Student: The target is an RNA-binding protein from Desulfurococcaceae.

Target sequence: MGFVEVVGKNGILVVRPSVNVREDLIGSLVYDSNLRRLGKIVDIIGRVDDPRIIVKLESRDLASTIRDYNVYYEPVKRKGTRKQGGETQ

Starting nanobody, numbered sequentially: QVQLVESGGALVQPGGSLRLSCAASGFTSNFSTVRWYRQAPGKEREWVAGIVSVIDYISYEDSVKGRFTISRDDARNTVYLQMNSLKPEDTAVYYCAKRDFSDYRVTPLYWGQGTQVTVSS

Structure prediction before any mutation:
Amino acid sequence: MGFVEVVGKNGILVVRPSVNVREDLIGSLVYDSNLRRLGKIVDIIGRVDDPRIIVKLESRDLASTIRDYNVYYEPVKRKGTRKQGGETQ
Amino acid sequence: QVQLVESGGALVQPGGSLRLSCAASGFTSNFSTVRWYRQAPGKEREWVAGIVSVIDYISYEDSVKGRFTISRDDARNTVYLQMNSLKPEDTAVYYCAKRDFSDYRVTPLYWGQGTQVTVSS
């Protein structure tokens, strides 16, 4: 669960999460409190203890329809791996 | 194909200033997040500052607020980190990292190779 802190142009939301976040949230779908699908988590930025979730809306037109800034998302539980090659530490 | 190159790191006295640059090439989108991390010897990499390039959202680690400023120059496809009032504890390798999300796809985070900043009296 999180709270929309910024409704940005071009269908971007900045969300403050209410609990700790992990990188496996990237790719998760995001819903409003009426369970309408809003978009997808595309990045997580900031400090580990004070992060912000960046959401791309499915349509830019959805931005004007957001009235309840509480949003909901769950980790994607699919195949894991993305660690394909790129092993750069 | 894509590339990030940091530059501007140097040796500087406490209280001094430096401007780091993160030049991007090969990216095809205006929609991205760009952030700076730093890693001091023997420590884990920590987040310093970030900008969401499509909107005016910028955030900083608390210890650098008021001293560091992130900005961008779209014509040069470059993000900057202006570092003022530098302290010895700012000594680290600074990395920029970028994630592109223009087509609603989740993409990997791309990293530069790093630029060394040393603040020493």

Tutor: All structures and outcomes here are computed rather than measured, with each design scored at its predicted interface.

Student: What does R35Y+R99F do to the binder?

Tutor: It is far inferior by the score. Both arginines form salt bridges with target Asp43, while Arg99 also pairs with target Glu23 and Arg35 hydrogen-bonds to the backbone of target Ile44. With uncharged aromatics there, the binder has no reliable placement. Lost charge pairing may contribute, but neither mutation can be singled out.

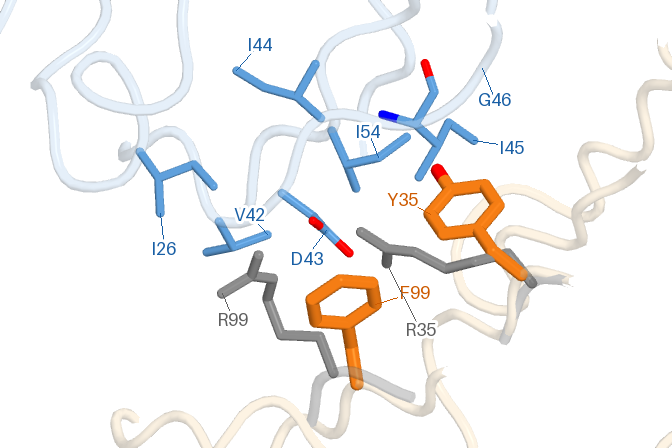
R35Y+R99F is laid onto the earlier pose near target Asp43 and Ile44, with old side chains gray, new ones orange and target residues blue. These views use one predicted model apiece and draw its polar contacts as dashes; only those that persist from model to model count as bonds in the text.

Student: And I55V+R99H?

Tutor: Also far inferior, so the start remains the working design. Binder Ile55 rests against target Gly8, Lys9 and Ile12, and valine is shorter. Histidine lacks the reach and dependable charge of Arg99. Either could matter, but the complex is too uncertain to read.

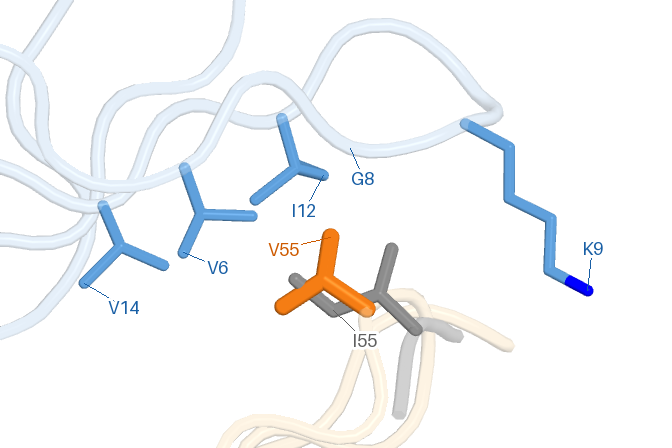
I55V is shown near target Gly8, Lys9 and Ile12.

Student: What about F101W, in CDR3?

Tutor: This is superior by the score and becomes the working design. Phe101 contacts target Ile12 and Val42, whereas Trp101 lies against Val42, Ile54 and Lys56. The larger ring probably covers more of this mostly nonpolar patch, to which lysine's carbon chain can contribute.

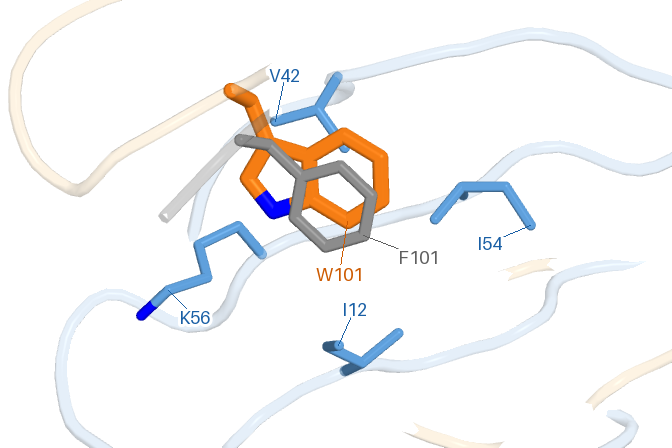
F101W is shown with target Ile12, Val42, Ile54 and Lys56.

Student: How does R35I fare?

Tutor: By the score it is far inferior, and is dropped. Isoleucine cannot reproduce the salt bridge to target Asp43, and no trustworthy arrangement emerges. The cause could be the missing charge or the branched, oily replacement.

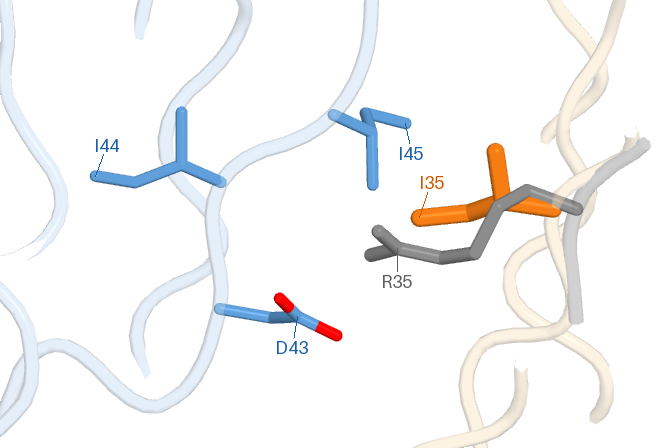
R35I is shown beside target Asp43, Ile44 and Ile45.

Student: And R35S, at the same position?

Tutor: It comes out about level, so the working design keeps Arg35. Serine gives up the salt bridge and only grazes target Ile45. Binder Trp47 loses its contact with Ile45, while binder Tyr104 gains a backbone hydrogen bond to target Lys40. The bridge thus seems dispensable, suggesting that isoleucine's shape or greasiness is what hurts.

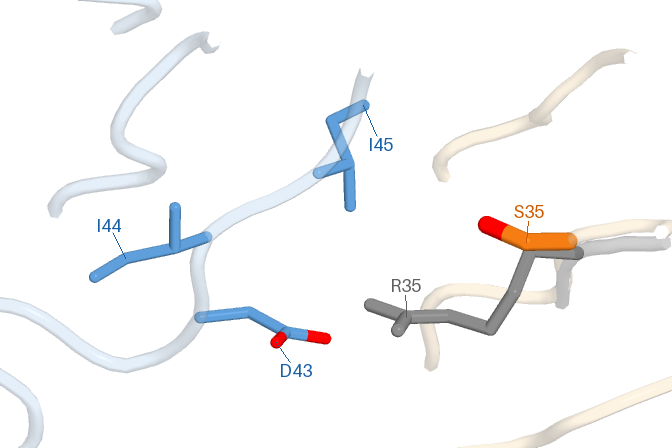
R35S is shown beside target Asp43, Ile44 and Ile45.

Student: What comes of F31D, in CDR1?

Tutor: A design superior by the score, which is carried forward. Neither Phe31 nor Asp31 touches the target consistently at this step. Binder Trp101 gains contact with target Ile12, but the contacts offer no direct explanation.

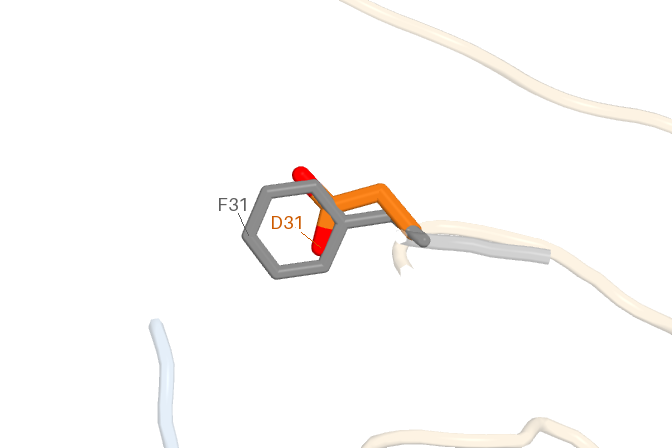
F31D is shown with no target residue close enough to draw.

Student: What happens with R35A+P108R?

Tutor: The pair is inferior and is set aside. Ala35 loses the salt bridge to target Asp43 and the hydrogen bond to Ile44's backbone, while position 108 makes no lasting contact either way. Binder Thr33, Tyr57 and Val106 lose packing against target Asp43, Arg52 and Ile26, respectively, although binder Thr107 gains target Val42. Either mutation could cause this wider loosening.

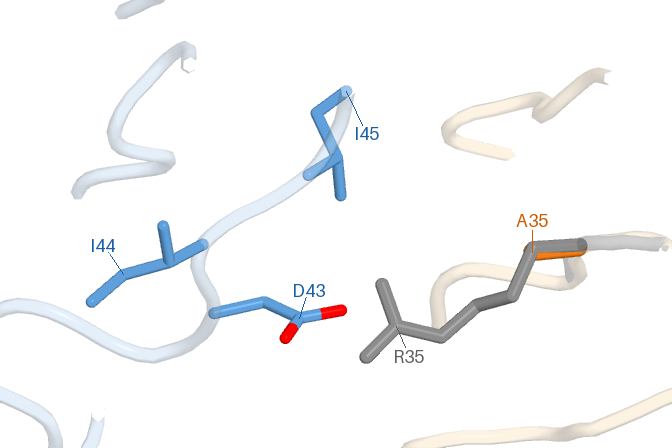
R35A is shown near target Asp43, Ile44 and Ile45.

Student: And R99K+R105W?

Tutor: That is inferior by the score too. Lys99 still lies against target Asp43, but the salt bridges to it and Glu23 are gone. Binder Trp105 merely brushes target Lys40, where Arg105 has no stable contact, and binder Asp103 adds a backbone hydrogen bond to that lysine. Spanning both acids may need arginine's broad, forked tip, though this step doesn't isolate it.

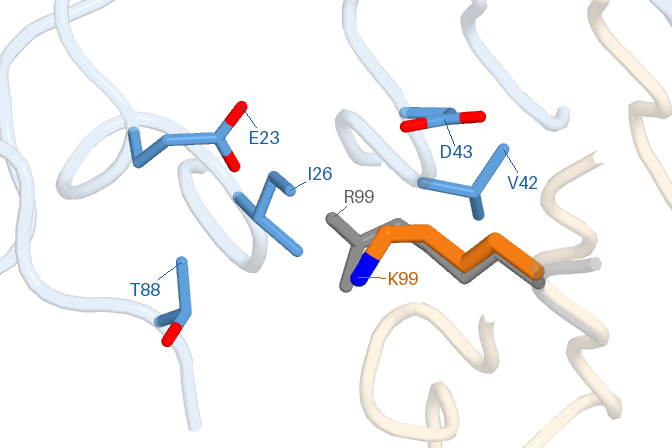
R99K is shown with target Glu23, Ile26, Val42 and Asp43.

Student: What does W101N do?

Tutor: It is far inferior to the working design. Trp101 covers target Ile12, Val42 and Lys56, and with asparagine the binder cannot be placed confidently. A small polar amide is presumably a poor substitute for a broad ring on that surface.

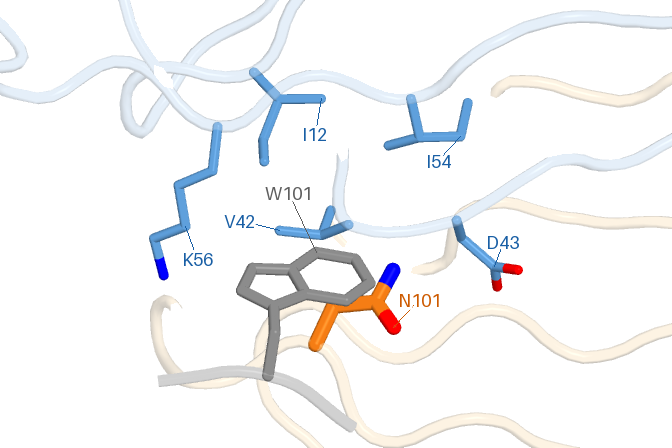
W101N is shown with target Ile12, Val42 and Lys56.

Student: And R99I alone?

Tutor: Far inferior by the score, so Arg99 stays. Isoleucine can pair with neither target Glu23 nor Asp43, and no dependable complex is predicted. This mutation isolates position 99 and supports the idea that its salt bridges anchor the interface.

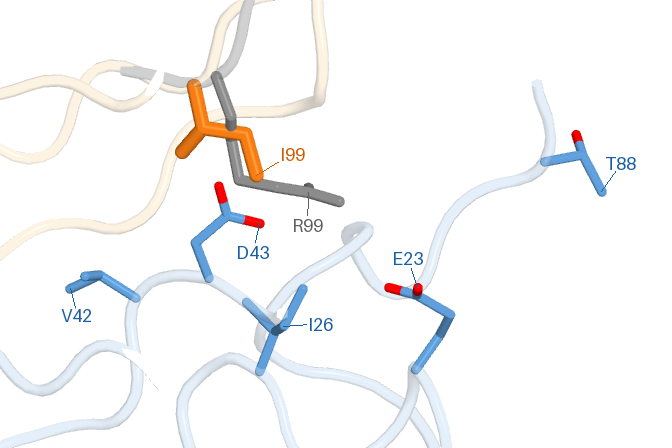
R99I is shown near target Glu23 and Asp43.

Student: How about S53I+R105T+V106I?

Tutor: The trio is superior, and all three join the working design. Positions 53 and 105 have no persistent target contact before or after. Ile106, like valine, sits on target Ile26 and Val42, and binder Val54 gains contact with target Ile12. Isoleucine's extra carbon may fill the nonpolar patch more fully, but the credit cannot be divided.

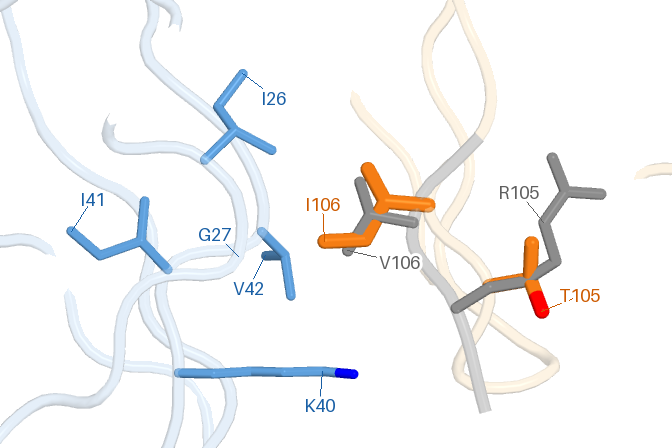
V106I and R105T are shown with target Ile26, Lys40 and Val42.

Student: What follows from Y104S+I106P?

Tutor: The score is essentially unchanged, and the pair isn't adopted. Ser104 keeps tyrosine's backbone hydrogen bond to target Lys40, and Pro106 keeps the packing against target Ile26 and Val42. Apparently that bond needs no aromatic ring, and proline supplies enough nonpolar surface.

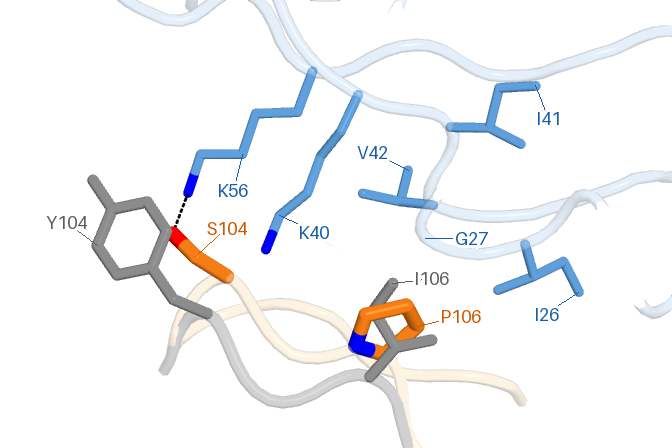
Y104S+I106P is shown with target Ile26, Lys40 and Val42.

Student: And R35S+V54E?

Tutor: By the score this is superior, and both are kept. In CDR2, Val54 contacts target Asn10 and Ile12, whereas Glu54 lies against Lys9 and Asn10 and hydrogen-bonds to Asn10. Ser35 trades arginine's bonds to target Asp43 and Ile44 for a faint touch on Ile45, which binder Tyr57 stops contacting. Since R35S alone is neutral in an earlier design, Glu54 is the likelier contributor, perhaps because an acid suits these polar and positive neighbours.

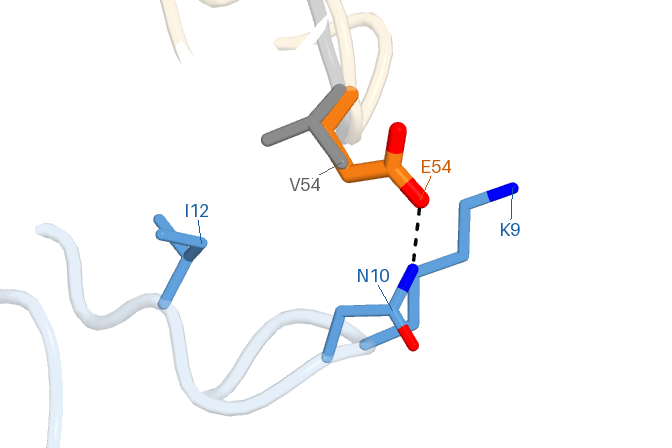
V54E is shown with target Lys9, Asn10 and Ile12.

Student: What about D31F+E54V+W101F, which restores three starting residues?

Tutor: The result is inferior, and the working design stands. Phe31 contacts target Asn10 and Lys56, where Asp31 only skims Lys56. Val54 loses the hydrogen bond to target Asn10 but makes a backbone one to Lys9. Phe101 keeps target Ile12, Val42 and Lys56 but loses target Ile54. Those losses may outweigh the gains, which include a salt bridge from binder Asp103 to target Lys56.

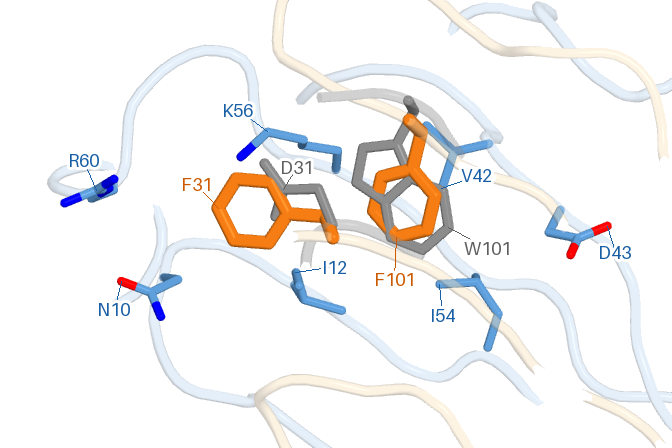
W101F and D31F are shown with target Asn10, Ile12, Val42, Ile54 and Lys56.

Student: How does D31Q+T33F+W101Y turn out?

Tutor: Far inferior by the score, with no reliable structure to inspect. Binder Thr33 hydrogen-bonds to target Asp43 and nestles against it and Ile45, so phenylalanine removes a hydroxyl and may crowd the site. But Tyr101 also shrinks the ring and Gln31 removes a charge near target Lys56, leaving the cause unresolved.

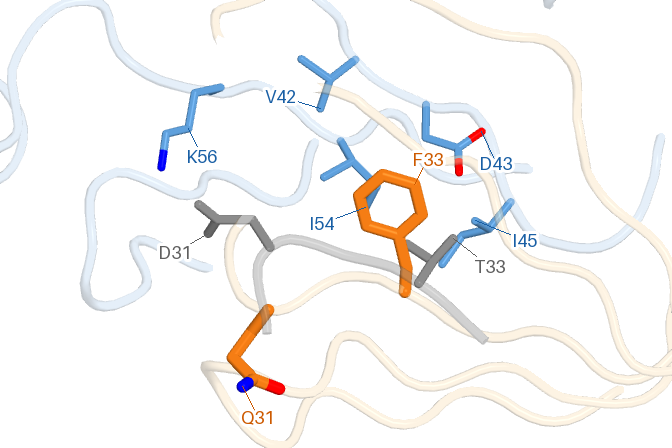
T33F and D31Q are shown with target Asp43, Ile45 and Lys56.

Student: And I55Y?

Tutor: It is inferior and isn't kept. Ile55 fits against target Gly8, Lys9 and Ile12, while tyrosine hardly reaches Asn10. Binder Glu54 gains a backbone hydrogen bond to Asn10 but loses its packing there, and binder Trp101 loses target Ile54. The ring is probably too bulky for this spot.

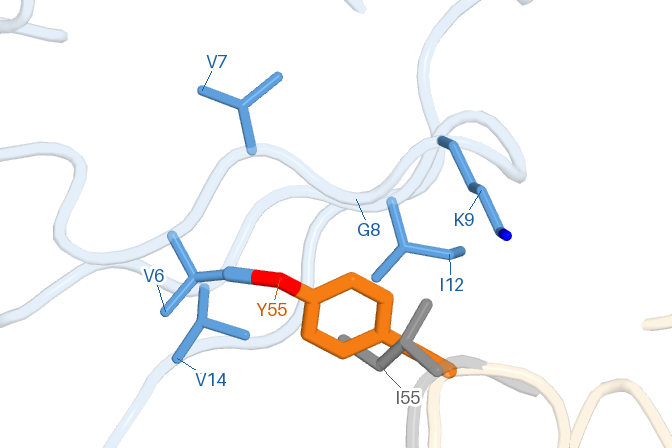
I55Y is shown with target Gly8, Lys9 and Ile12.

Student: Which design is best overall?

Tutor: The one carrying F31D+R35S+S53I+V54E+F101W+R105T+V106I. It is far superior to the start by the score, and its interface is predicted with confidence.

Final sequence: QVQLVESGGALVQPGGSLRLSCAASGFTSNDSTVSWYRQAPGKEREWVAGIVIEIDYISYEDSVKGRFTISRDDARNTVYLQMNSLKPEDTAVYYCAKRDWSDYTITPLYWGQGTQVTVSS

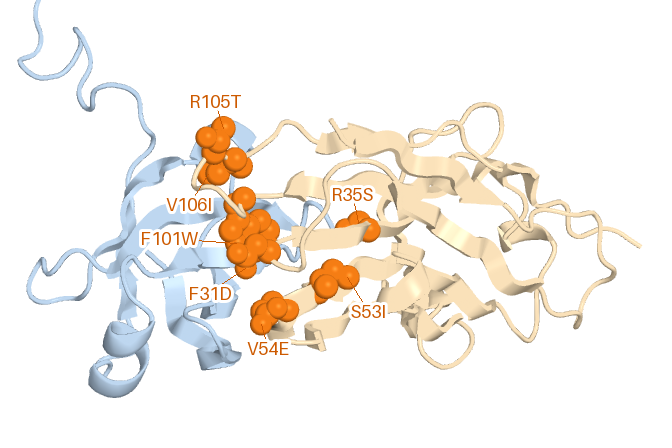
The whole final complex has the target in pale blue and the binder in pale orange, with side chains that differ from the start as orange spheres.

Student: So what does this target want from a binder?

Tutor: The predictions favor arginine at binder position 99, bridging target Glu23 and Asp43, and tryptophan at 101, spread over target Ile12, Val42, Ile54 and Lys56. They also favor a nonpolar residue at 106 against target Ile26 and Val42, isoleucine at 55 against target Gly8, Lys9 and Ile12, and probably glutamate at 54 beside target Asn10.

Binder Thr33 supplies a hydrogen bond to target Asp43. Binder Tyr57 covers target Val6 and Val14, and framework residues Trp47, Glu61 and Asp62 meet target Arg47, though no step tests those four.

Position 35 accepts arginine or serine. The predictions argue against isoleucine there, replacing Arg99, a small polar residue at 101 and a bulky ring at 55, and less certainly against a ring at 33.